# Designing a minibinder against a Methanosarcina DUF4325 protein

The starting design is a helical minibinder of 65 residues, and modelling finds no reliable placement for it on the target. That target is a DUF4325 domain-containing protein from Methanosarcina, and the sequence shown may be a single domain of it.

Target sequence: MGILTEERVKINVFETVGENCCVAACDGQKVYDIITAALCEDKKIEVSFADVNELTPAFLNSAIGQLYGCFPAEQIESSLLFTDISEEDEIILKRVIERAKTYFEHAYLCRKALKDVLGGEEDA

Starting design: MTFEEFERIVMRRGERLVRARGFSEQTSINAMYVLKGWVDEQEIYTEAVAERVLQDFRNFLRSIN

In silico complex, binder last:
Amino acid sequence: MGILTEERVKINVFETVGENCCVAACDGQKVYDIITAALCEDKKIEVSFADVNELTPAFLNSAIGQLYGCFPAEQIESSLLFTDISEEDEIILKRVIERAKTYFEHAYLCRKALKDVLGGEEDA
Amino acid sequence: MTFEEFERIVMRRGERLVRARGFSEQTSINAMYVLKGWVDEQEIYTEAVAERVLQDFRNFLRSIN
Repeated sequence: MGILTEERVKINVFETVGENCCVAACDGQKVYDIITAALCEDKKIEVSFADVNELTPAFLNSAIGQLYGCFPAEQIESSLLFTDISEEDEIILKRVIERAKTYFEHAYLCRKALKDVLGGEEDA
Repeated sequence: MTFEEFERIVMRRGERLVRARGFSEQTSINAMYVLKGWVDEQEIYTEAVAERVLQDFRNFLRSIN
């Protein structure tokens, strides 16, 4: 069951979103859903930004940042290849990833504390 | 209003929207991550902007399976 030599999923962001300005989080969710399905099957993924003229943190948070809440960073980074991305957009992507890692560590701790006060304590 | 007040309002109302959807804990955490990113990108801190962000957030939540 541990053979990982198989299929590579290629995602063209422009074709997936249907436009060349990738600014909406709900469009990022479309990309995220494809990536998560592939990661669950232990596939490698190429994400191409060809013909994408504008990328925002909002889009990248949804499409890529969310992955860090569901998968180990090691798996994400060994499985995903980003292609056709400009230097400026790559800087945005790196910032998104850094903030995602920090957020999910902090958010987990905050939700656990709140859950102990509101969810677990109210019935006890 | 200040950024801190704006953030508090948007994030609290966003959390209520997420809870109303009945998502798993992980999906809820991810959704709040997306909203926080939108809040951090805002330059104007008004009730009108908060309402627009939350409406976009409702649309985003409908896109989650």

All structures and binding effects described here come from computation, and none has been measured. Each round makes a mutation in the best design so far, called the reference, and compares the two. Mutations always refer to the binder.

## The face of the binder's second helix

Round 1. What does K36R do, exchanging one positively charged side chain in the second helix for another?

Result: The mutant scores about level with the reference, and the mutation is dropped. Arginine keeps the charge and offers more hydrogen-bond donors than lysine, but neither version settles into a dependable position on the target.

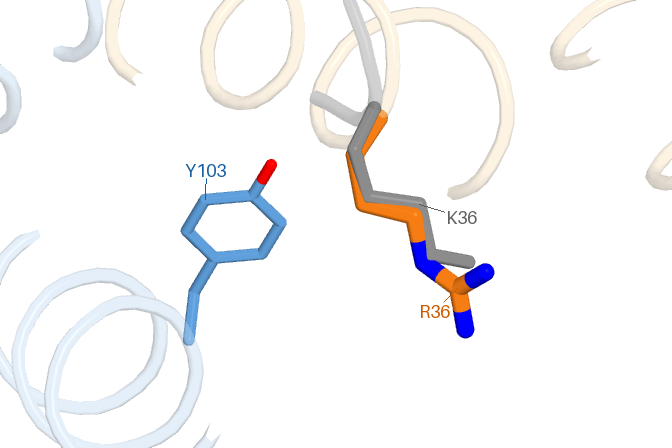
K36R is shown near target Y103, with the old side chain in gray, the new one in orange and target residues in blue. Throughout, dashed lines are the polar contacts of just the one model drawn; a bond that most other predictions lack is treated as absent in the text.

Round 2. How does Y33R fare, with a flexible cation replacing an aromatic ring?

Result: This variant is expected to be a weaker binder, so Y33 stays. The tyrosine may supply something arginine cannot, although with both placements uncertain there are no trustworthy contacts to say what.

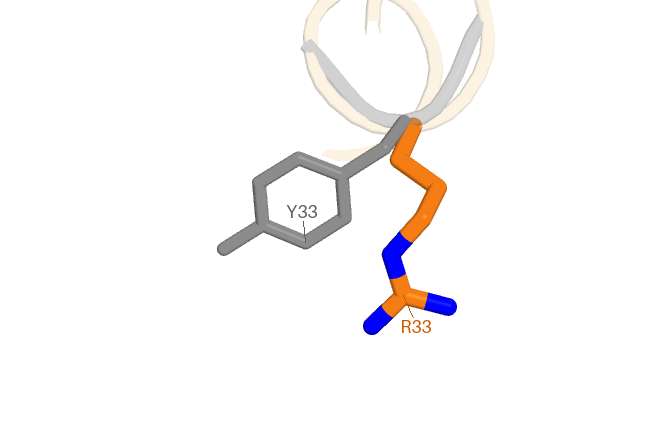
Y33R is shown with the old binder laid onto the new pose, and no target residue lies close enough to be drawn.

Round 3. What follows from E25R, a charge reversal near the start of the second helix?

Result: Predicted binding is essentially unchanged, and E25 is retained. Reversing a charge can matter greatly opposite a charged partner, but the binder lacks a well-defined position with either residue.

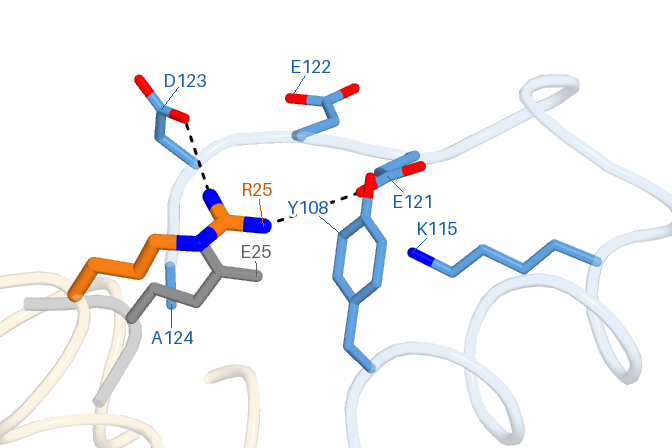
E25R is shown with target Y108, K115 and E121 through A124.

Round 4. What happens with Y33E, which puts a negative charge in place of the ring?

Result: Y33E is predicted to destabilize the complex and is discarded. The placement is again uncertain. Since both charges do worse than tyrosine, a reasonable inference is that position 33 prefers a large, uncharged side chain.

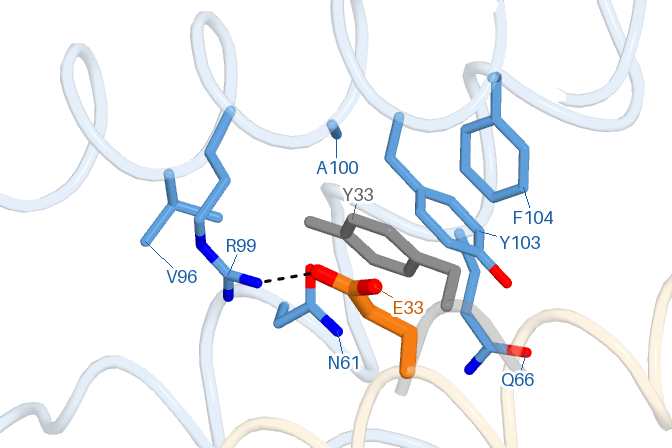
Y33E is shown with target residues including N61, Q66, R99, Y103 and F104.

Round 5. How does N30S, a shorter polar side chain in the same helix, compare?

Result: It scores much the same as the reference and is not carried forward. Serine can still form hydrogen bonds, with less reach than asparagine, but no specific partner can be assigned to either while the docking remains unresolved.

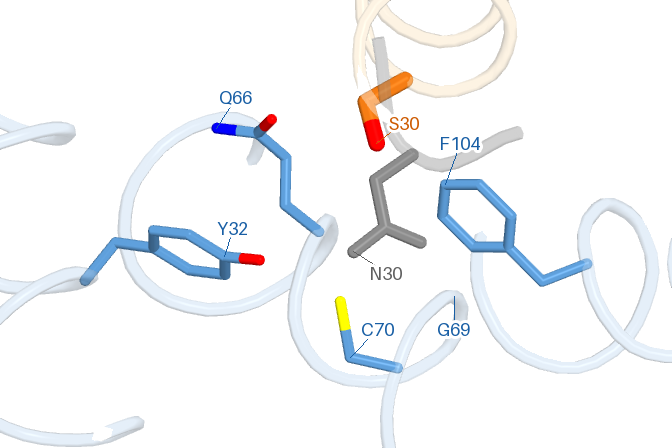
N30S is shown with target Y32, Q66, G69, C70 and F104.

Round 6. What is the effect of M32T, which trades a long nonpolar side chain for a small polar one?

Result: No real change in binding is predicted, and M32 remains. Threonine branches close to the backbone and generally suits helices less well than methionine. Neither design docks convincingly, so the comparison reveals little about this position.

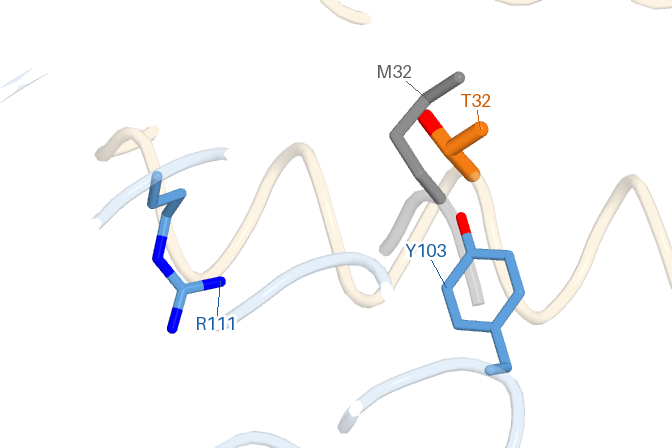
M32T is shown with target Y103 and R111.

## Binder positions 36 to 41

Round 7. What does G37N do, adding a polar side chain where the second helix has none?

Result: The mutant and the reference score about equally, so the reference stands. Adding a short amide at this position leaves the binder without a reliable placement.

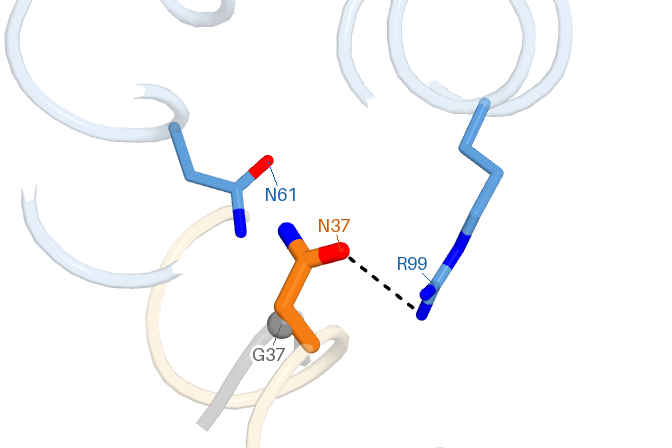
G37N is shown with target N61 and R99.

Round 8. How does K36L perform, with a hydrophobic side chain in place of the charge?

Result: The mutation is predicted to be roughly neutral and is set aside. Lysine, arginine and leucine now look alike at position 36, though all are compared in a binder with no settled position, where a real preference could go unseen.

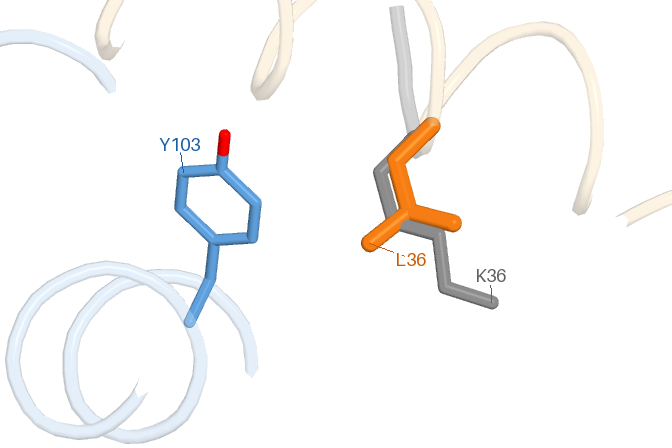
K36L is shown with target Y103.

Round 9. What comes of G37M, which replaces the glycine with a long, flexible, nonpolar side chain?

Result: The mutant is expected to be a much stronger binder and becomes the reference. For the first time the design takes up a well-defined position, with M37 lying against target N61 and R99.

Those residues are polar, but the carbon chain of arginine and the flat face of an amide can both support packing. Methionine probably fills a space that glycine leaves empty, and it also favors a helical backbone far more than glycine does. Asparagine is shorter, more polar and a poor helix former, so either explanation fits its lack of effect in round 7.

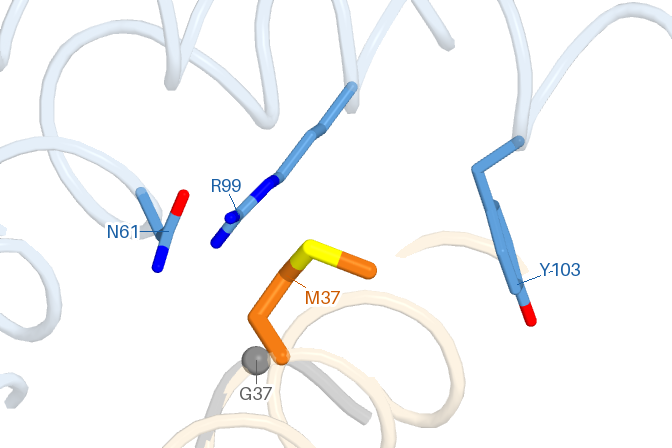
G37M is shown with target N61, R99 and Y103.

Round 10. What does E41D do, shortening an acidic side chain one helical turn beyond M37?

Result: E41D is predicted to stabilize the complex, and it joins G37M in the reference. Both glutamate and aspartate form a salt bridge with target R99. Elsewhere, binder N30 loses its packing against target F104.

The contacts alone do not explain the gain. Aspartate has one fewer rotatable bond, so it may hold the same charge pair with less loss of freedom or with better geometry.

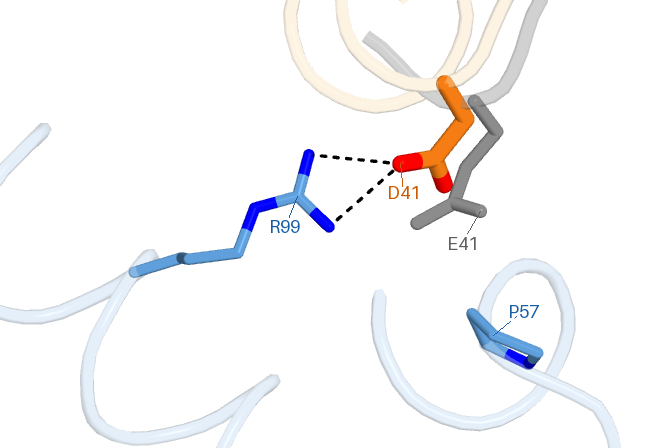
E41D is shown with target P57 and R99.

## The flanks of the second helix

Round 11. How does E25Q compare, removing a negative charge while keeping the side chain's size?

Result: It scores on a par with the reference, and E25 stays. Either residue only grazes target R111, which suggests that the glutamate's charge contributes little there. A hydrogen bond from the binder's last residue, N65, to target D33 also disappears without an evident cost.

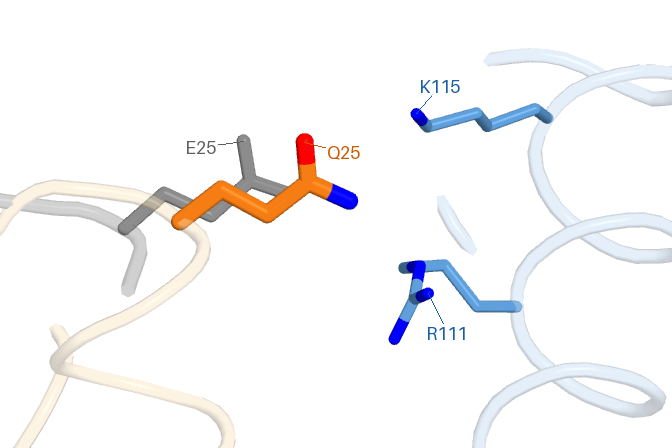
E25Q is shown with target R111 and K115.

Round 12. What happens with W38L, which puts a smaller aliphatic side chain in place of the tryptophan beside M37?

Result: A large stabilization of the complex is predicted, and W38L is added to the reference. The tryptophan rests against target A25, whereas the leucine makes only marginal contact with target A58.

The new interactions appear elsewhere. Binder D40 gains a salt bridge with target R99, and in the binder's third helix F60 now meets target Q66 and S63 meets target Q29. The likely reading is that the bulky ring props the two proteins apart, and leucine lets both helices settle more closely. A residue can make a contact of its own and still obstruct the wider interface.

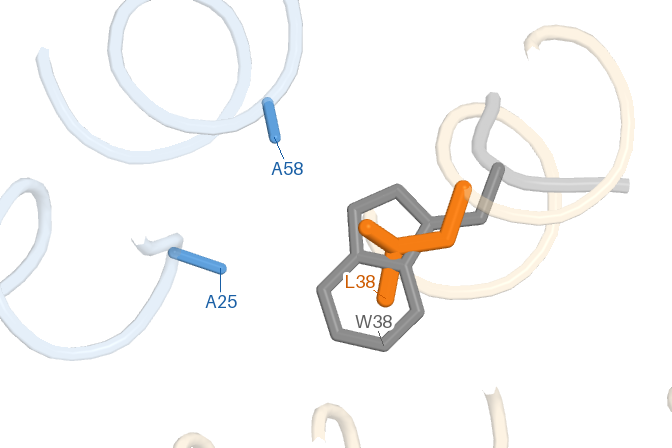
W38L is shown with target A25 and A58.

Round 13. What is the effect of M32I, a swap to a branched hydrophobic side chain?

Result: Expected binding stays about where it is, so the mutation is not kept. Methionine and isoleucine each just brush target Y103. Position 32 appears to lie at the margin of the interface, where the shape of the side chain matters little.

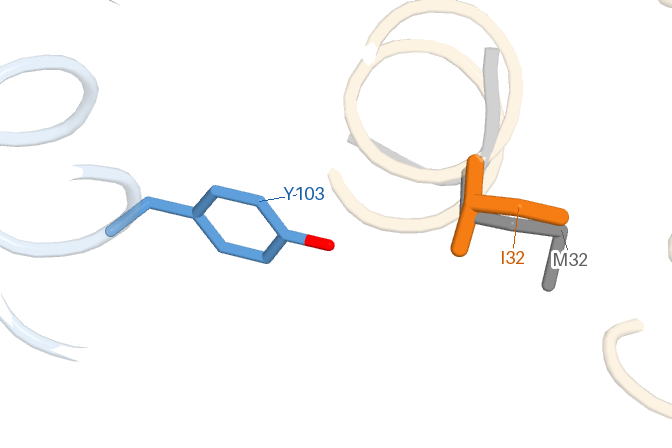
M32I is shown with target Y103.

## The third helix and the target's N61 to C70 stretch

Round 14. How does S63L fare, placing a larger nonpolar side chain near the end of the third helix?

Result: S63L scores below the reference, which keeps its serine. Serine sits against target C26 and Q29, and leucine retains both contacts while also reaching target K30.

The additional contact therefore brings no net benefit. Leucine may crowd a spot that fits serine, or its hydrocarbon surface may be a poor match for the polar glutamine and lysine around it.

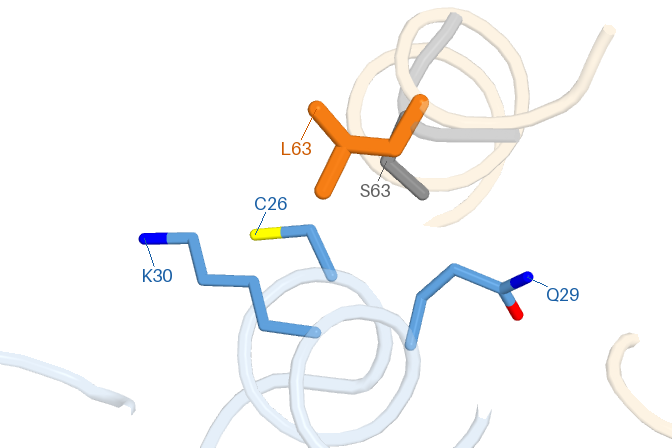
S63L is shown with target C26, Q29 and K30.

Round 15. What does Y33R do in the current reference, which carries G37M/W38L/E41D?

Result: The mutant is expected to be a far weaker binder and is rejected. Y33 hydrogen-bonds to target N61 and nestles among target N61, G65, Q66, A100, Y103 and F104. With arginine, the binder no longer has a reliable placement at all.

Tyrosine seems well matched to this pocket, with a ring for the nonpolar and aromatic walls and a hydroxyl for hydrogen bonding. A charged replacement gives up the ring and would be costly to bury, which also fits the losses with arginine and glutamate in rounds 2 and 4.

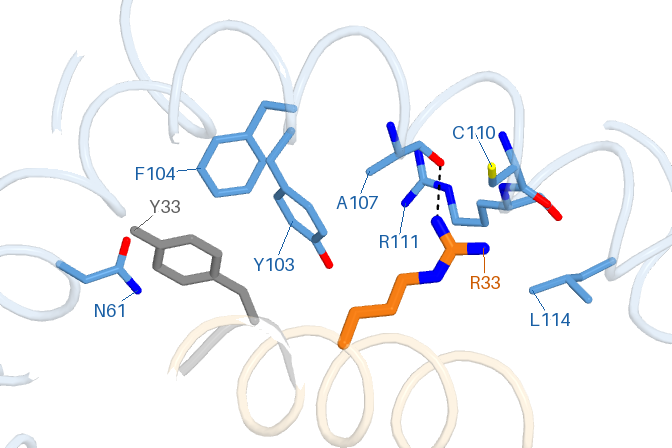
Y33R is shown with target residues including N61, Y103, F104 and R111.

Round 16. What follows from Q26Y, which replaces an amide with an aromatic ring near the start of the second helix?

Result: Q26Y is predicted to destabilize the complex, so Q26 remains. Glutamine hydrogen-bonds to the backbone of target G69 and lies against target C70. Tyrosine loses both interactions and leans on target R111 instead. A ring can stack favorably on arginine, but here that apparently does not compensate for the lost hydrogen bond and packing.

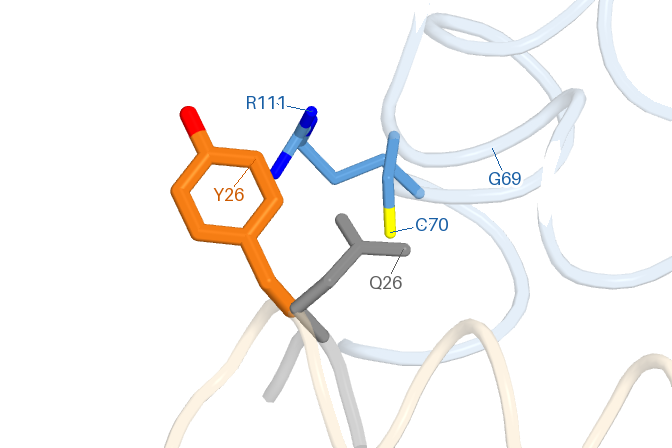
Q26Y is shown with target G69, C70 and R111.

## The complete interface

The best design overall is G37M/W38L/E41D. It has a well-defined modelled interface and is expected to be a much stronger binder than the starting design.

Final design: MTFEEFERIVMRRGERLVRARGFSEQTSINAMYVLKMLVDDQEIYTEAVAERVLQDFRNFLRSIN

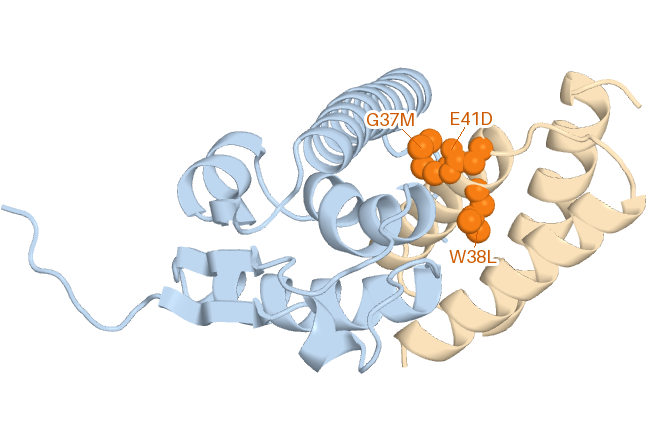
The whole final complex is shown with the target in pale blue, the binder in pale orange and the side chains that differ from the start as orange spheres.

## What this target wants from a binder

The predictions favor a binder that lays its second helix across the target's helical surface, anchored by tyrosine at position 33 in the pocket lined by target N61, G65, Q66, A100, Y103 and F104. One turn along, they favor a long nonpolar methionine at 37 against target N61 and R99, with a modestly sized leucine at 38. Acidic residues at 40 and 41 pair with target R99, and aspartate is preferred over glutamate at 41.

At the other end of the helix, the models favor glutamine at 26, which reaches the backbone of target G69. Binder I29 packs against target F104 and R111, while binder N30 hydrogen-bonds to target Y32 and touches F104 again in the final model. Binder V34 meets target Q66, and binder K36 meets target Y103. The third helix contributes the aromatic F60 against target A25, C26, Q29 and Q66, and the small S63 against target C26 and Q29. Apart from 26 and 63, these positions are untested in a well-placed binder, so their best side chains remain open.

Positions 25 and 32 appear tolerant of the substitutions tried. The predictions argue against a charge at 33, glycine or asparagine at 37, and the added bulk of tryptophan at 38, tyrosine at 26 or leucine at 63.